The target was glucose-inhibited division protein B from Halomonas, possibly a single domain of it.

Target sequence: MVVLALLALTACSDREEKVRQATLAVLVNQAEQLDGSRVATQGVVRHFEDPLHYWIEDEDLNRVEIFPHERIAPHLGETVRVVGVFEYSSAEGRRVTLESVEPIKTP

Starting binder sequence: NYRFESARDEELFEQLVEKYGSLLALFESDPFRSLSEGVAAKRGLGDKAPEDLSEEQLDQILRVAYMKHRETYGEREILAILAQ

Predicted structure:
């Protein structure tokens, strides 16, 4: 049945969650409200080596960790735009699990 | 002097100072250097070498840097540093 197949396809592609545009400052100040949201944000990629962490930061040192490390590590030192799922907890801090990452021009 | 609202944060901070041996060593450690430098700069102390900061200045800078670290990476990461 073509109609049933079309309905199934529509249900599978029903809705993508909207990506919220947010600065790092907003993510830091509203972390509980934004926990679980898909976000687009930007910052400069930095890291510690031991223990290994990658994050993006702004001029005020608002920071959000970025995972997976394999996808963000090539951008160390670059300003990037990231899209992904933002999560916050007291145990794990603030993090984005990447859906996309791309370098952007520095001003 | 700044003090933490949580006894847990006070305990973890003291353990970090003990692990690195001094407030200066903690300031200069890989996990805390950039946050500590940023906090020092915002307090008008960015032109001083860390060695020239008083113990009180180091303590106040590091408590702010500790909170920024904990809020970003979570308590789990503080525990991982201490376990090294």

All structures and binding outcomes here were predicted computationally, and none was measured in an experiment.

Design 1 changed S to D at binder position 34, in helix 3. For binding to the target, this was predicted to be beneficial. S34 had hydrogen bonded to target R63, whereas D34 formed salt bridges with target R46 and R63. A carboxylate suits these positive strand residues, and the attraction apparently outweighed the nearby negative charge of target E57. This design became the parent.

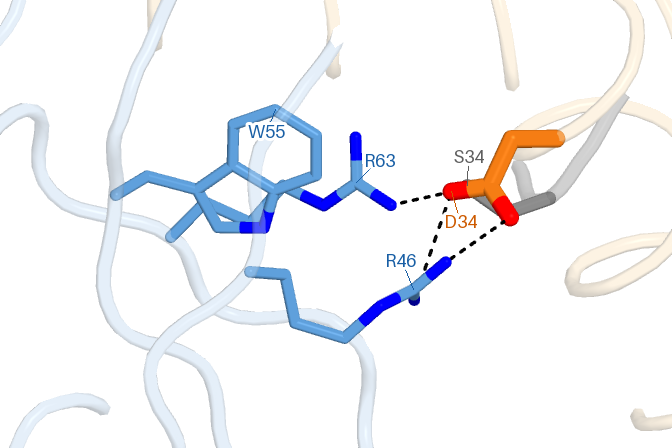
S to D at position 34 beside target R46, W55 and R63, with the old side chain gray, the new one orange and target residues blue. In every panel, a dashed line is a polar contact in that particular model; the discussion ignores those that don't recur across predictions.

Design 2 combined Y to H at position 73, G to Y at 74 and E to N at 77, and showed a large loss in predicted affinity. In the parent, Y73 lay against target H53, W55 and E65, G74 skimmed the target's S90 to G93 turn, and E77 hydrogen bonded to target H53. The variant could not be placed reliably, so its contacts were unknown. Crowding at 74 was one possible cause. The parent was kept.

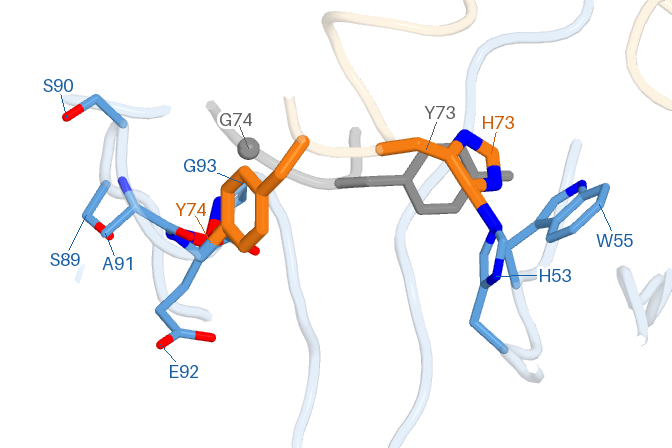
Y to H at position 73 and G to Y at 74, with target H53, W55 and S89 to G93.

Design 3 made R to S at position 76 and Q to R at 84. In silico, the pair raised affinity for the target. R76 had formed a salt bridge with target E92 but also sat near the like charge of target R95. S76 gave up both, kept the main-chain hydrogen bond to target A91, and added a side-chain bond to the same residue's backbone. A small hydroxyl may fit this turn better than a long cation. R84 only grazed target P51, and binder D30 lost contact with target F48. Both mutations were carried forward.

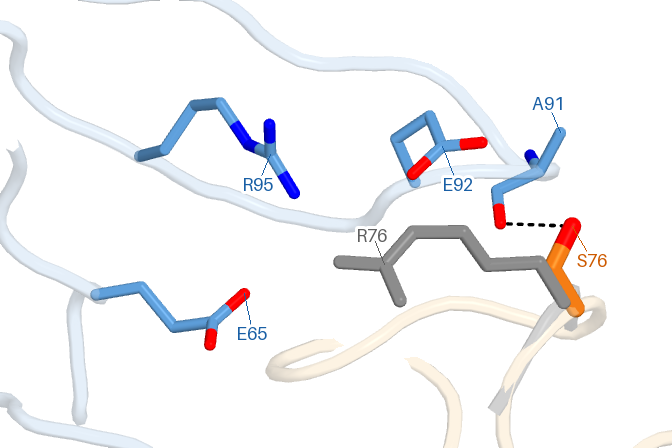
R to S at position 76, with target E65, A91, E92 and R95.

Design 4 introduced L to P at position 35, K to R at 42 and Y to F at 73. The set was predicted to be detrimental to binding. P35 lost the leucine's contact with target R63, and R42 did not keep the lysine's salt bridge to target D60. F73 stayed in the aromatic patch, now touching target F48, but could not hydrogen bond to target R63. Proline may have distorted helix 3, since binder D34 also lost its bridge to target R46. The parent stayed.

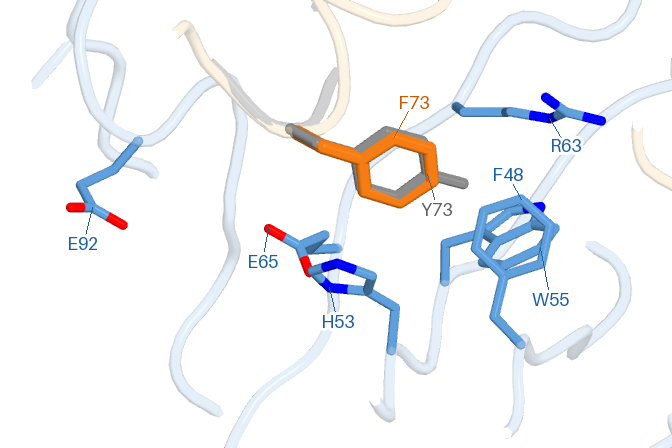
Y to F at position 73, with target F48, H53, W55, R63, E65 and E92.

Design 5, with E to R at position 10, Y to F at 73 and E to D at 77, gave a gain in predicted affinity. F73 again lacked the hydrogen bond to target R63 but still rested on target H53, W55 and E65, so the hydroxyl appeared dispensable. The shorter D77 added a hydrogen bond to its contact with target H53, while position 10 stayed off the interface. The gain came even though binder D34 lost its bridge to target R63 and binder T72 lost a hydrogen bond to target R94. No single mutation could be credited, and all three entered the parent.

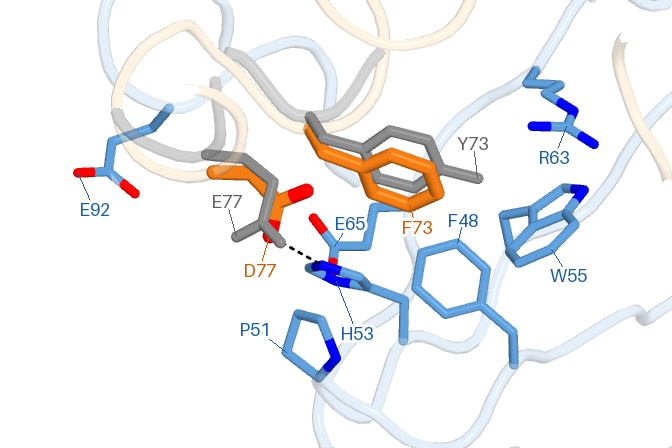
Y to F at position 73 and E to D at 77, with target F48, P51, H53, W55, R63, E65 and E92.

Design 6 paired L to F at position 35 with E to D at 71, which lowered computed affinity. F35 met target R63 much as the leucine had. E71 had held target R94 through a backbone hydrogen bond and a salt bridge, whereas D71 only brushed target G93 and R94. Binder K68 also came away from target L61. Either mutation could have been responsible, and neither was kept.

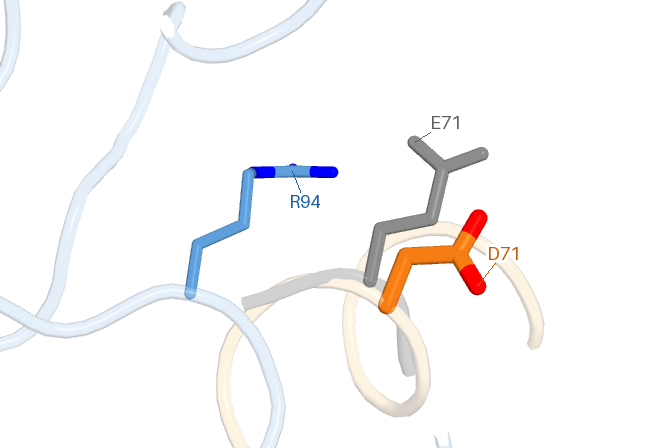
E to D at position 71, with target R94.

Design 7 carried N to S at position 1, D to E at 30, V to I at 39 and K to M at 68. For binding, the combination was modelled as beneficial. The longer E30 reached target F48, while S1 and I39 made no lasting contact. M68 gave up the lysine's hydrogen bond to the backbone of target D60 and only lightly touched target L61 and R94. Elsewhere, binder T72 regained its hydrogen bond to target R94, and binder I81 settled against target P51. Better coverage of the target's rings may have helped. This became the parent.

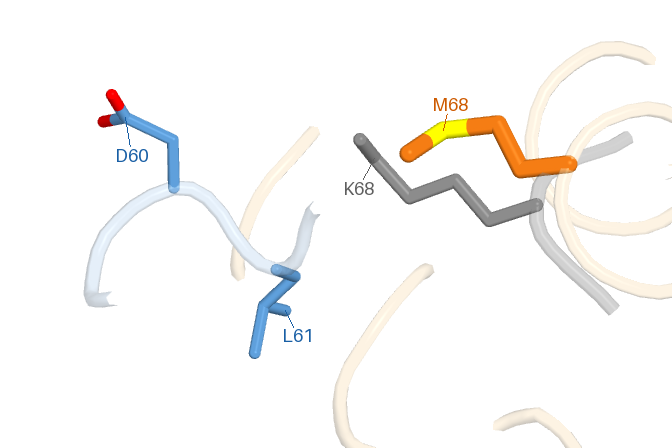
K to M at position 68, with target D60 and L61.

Design 8 changed G to E at position 74, S to T at 76 and R to I at 84, with a large loss in predicted affinity. E74 pressed against target E92, bringing two acids together. T76 lost the serine's hydrogen bonds to target A91, and binder E75 lost its backbone bonds to target S90 and A91. I84 still touched target D50 but lacked the salt bridge that R84 made in the parent. Added bulk at 74 or 76 probably disturbed the close backbone pairing. The design was set aside.

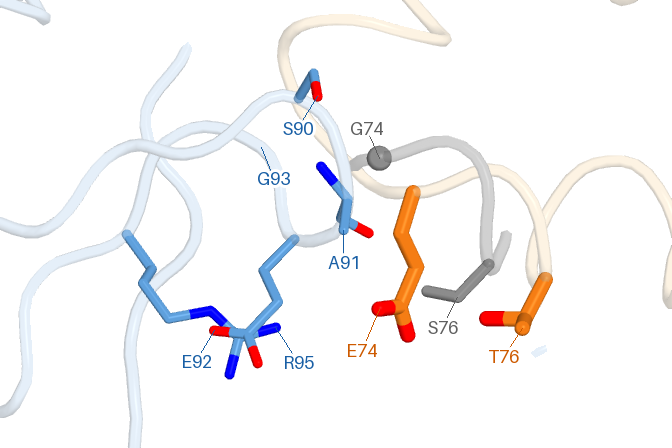
G to E at position 74 and S to T at 76, with target S90 to G93 and R95.

Design 9 made L to F at position 35 alone. In silico, this reduced affinity for the target. L35 had rested on target L61 and R63, whereas F35 left L61 and lay against target F48, W55 and R63. Binder D34 and K42 gained contacts, but binder E30 lost target F48. The ring may have shifted helix 3 into a less favorable position, though the contacts did not clearly explain the loss. Leucine was retained.

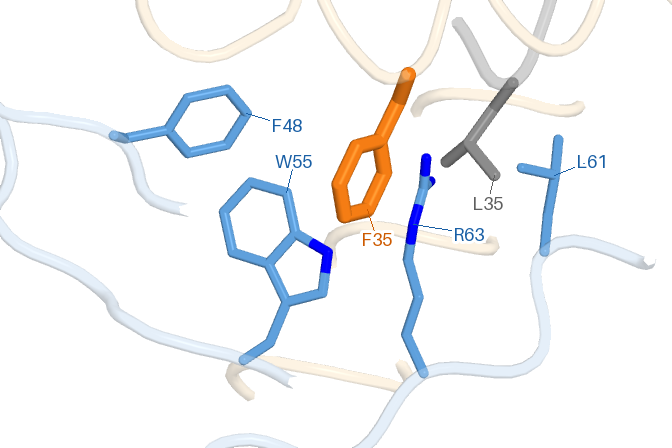
L to F at position 35, with target F48, W55, L61 and R63.

Design 10 combined E to G at position 30, L to F at 35 and D to S at 77, and was predicted to be detrimental to binding. G30 had no side chain to lay against target F48, and F35 again traded target L61 for F48 and W55. S77 kept a hydrogen bond to target H53 but lost the aspartate's packing there. Since F35 had been unfavorable alone, the effects of the other two remained unclear. The parent was unchanged.

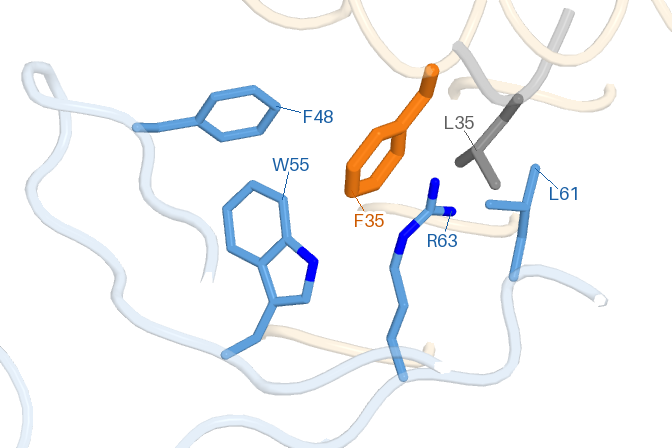
L to F at position 35 in design 10, with target F48, W55, L61 and R63.

Design 11, with F to H at position 73, S to P at 76 and I to V at 81, brought a large drop in predicted affinity. No trustworthy binding arrangement emerged. In the parent, F73 covered target F48, H53, W55 and E65, S76 bonded to target A91, and I81 leaned on target P51. Proline has neither an amide hydrogen nor a hydroxyl, so it could plausibly have broken the link to target A91. None of these mutations was adopted.

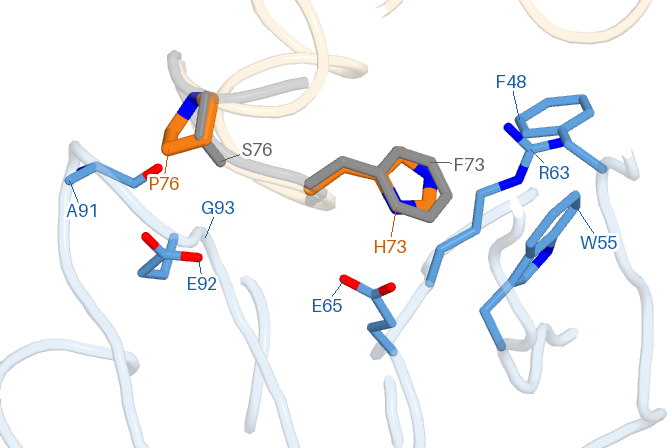
F to H at position 73 and S to P at 76, laid onto the parent's pose, with target F48, W55, R63, E65 and A91 to G93.

Design 12 made D to Y at position 34 and L to A at 35, which lowered modelled affinity. Y34 replaced the salt bridge to target R46 with hydrogen bonds to target R46 and E57, and also lay against target W55. A35 was too short for target L61 and scarcely reached R63. The tyrosine's broader contact seemingly did not make up for the lost charge pair and leucine packing. The parent stood.

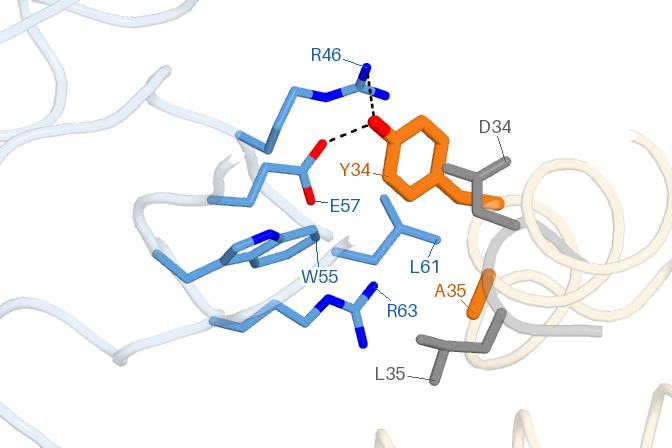
D to Y at position 34 and L to A at 35, with target R46, W55, E57, L61 and R63.

Design 13 introduced D to E at position 34, L to S at 35, E to D at 71 and G to D at 74. Together they were predicted to be strongly detrimental to binding. The placement was too uncertain to read contacts from. The mutations altered the parent's links to target R46, L61, R63 and R94, and put an acid where glycine had skirted target E92. This echoed the other designs with a side chain at 74, although that change was never isolated. The parent was kept.

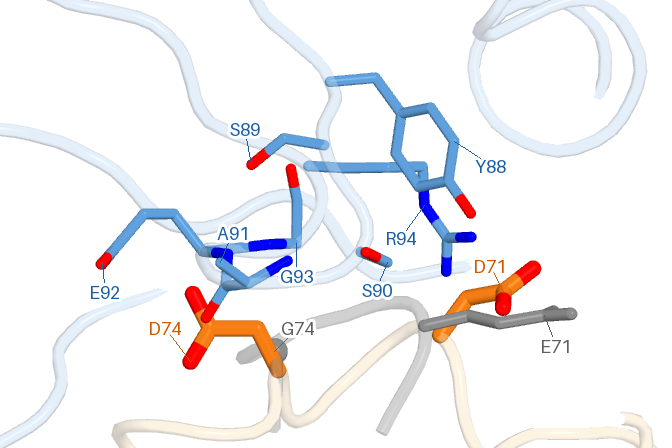
E to D at position 71 and G to D at 74, laid onto the parent's pose, with target Y88 to R94.

Design 14, with K to I at position 48 and E to D at 71, showed essentially no change in predicted affinity. Binder position 48 stayed clear of the target, and D71 kept the backbone hydrogen bond to target R94. In this parent, position 71 bonded through its main chain, which probably explained the tolerance for a shorter acid. The parent was not replaced.

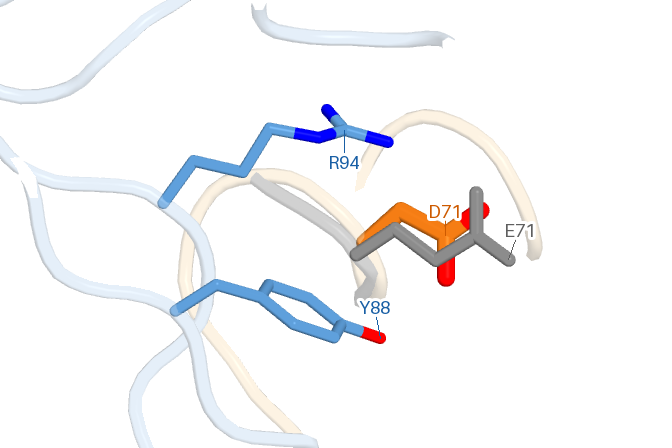
E to D at position 71, with target Y88 and R94.

Design 15 changed E to Y at position 30, F to H at 73 and A to I at 80. In silico, these weakened binding. Y30 kept contact with target F48 and added a hydrogen bond to the backbone of target E49, while I80 met target P51 more fully than alanine had. H73 kept the phenylalanine's neighbors and hydrogen bonded to target E65. These added contacts did not explain the loss, but a smaller, more polar ring may suit the aromatic patch less well. The parent remained.

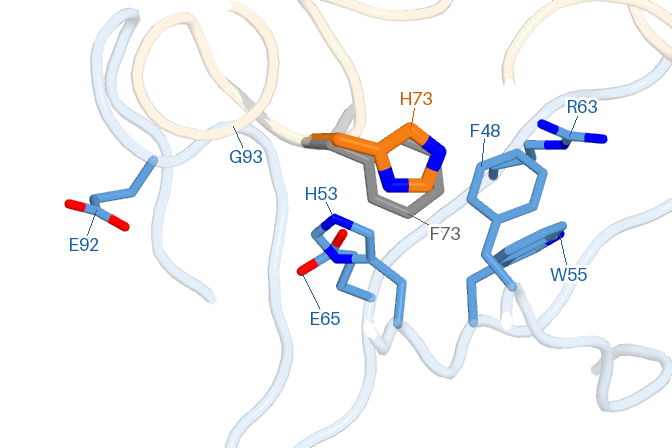
F to H at position 73, with target F48, H53, W55, R63, E65, E92 and G93.

Design 16 combined E to G at position 30, P to A at 31 and F to Y at 73, and was predicted to be detrimental to binding. G30 only grazed target F48, as position 31 did before and after. Y73 restored the hydrogen bond to target R63, but binder L35, H69 and I81 lost contact with target L61, F48 and P51, respectively. A more flexible loop at 30 and 31 may have loosened the fit. The mutations were dropped.

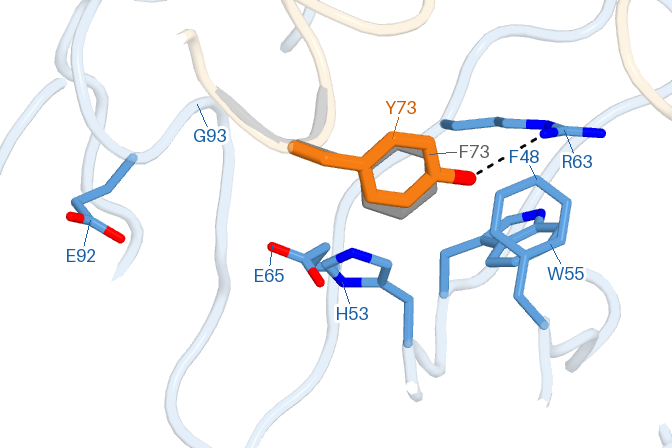
F to Y at position 73, with target F48, H53, W55, R63, E65, E92 and G93.

Design 7 was the best overall, with a confidently modelled interface and far better predicted binding than the starting design. It carried the mutations of designs 1, 3, 5 and 7.

Final binder sequence: SYRFESARDRELFEQLVEKYGSLLALFESEPFRDLSEGIAAKRGLGDKAPEDLSEEQLDQILRVAYMMHRETFGESDILAILAR

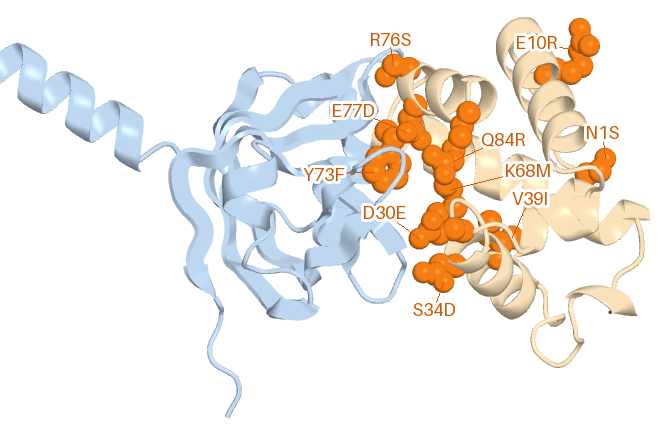
The final complex, with the target pale blue, the binder pale orange and side chains that differ from the start as orange spheres.

Overall, the predictions favored phenylalanine at binder position 73, over target F48, H53, W55 and E65, with binder E30 and H69 also covering F48. In helix 3, they favored aspartate at 34 facing target R46, and leucine at 35 against target L61 and R63. Binder residues 71, 72, 75 and 76 paired through their backbones with target R94, S90 and A91, an arrangement that went best with glycine at 74 and serine at 76. Binder D77 bonded to target H53, I81 covered target P51, and R84 balanced the charge of target D50.

The predictions argued against any of the tested replacements for L35, as well as side chains at 74, threonine or proline at 76, histidine at 73 and glycine at 30. Only aspartate at 34 and phenylalanine at 35 were tested alone, so the other preferences were inferred from combined mutations. Extra contacts did not by themselves improve predicted binding, and the model appeared to favor side chains that fitted while leaving the backbone pairing intact.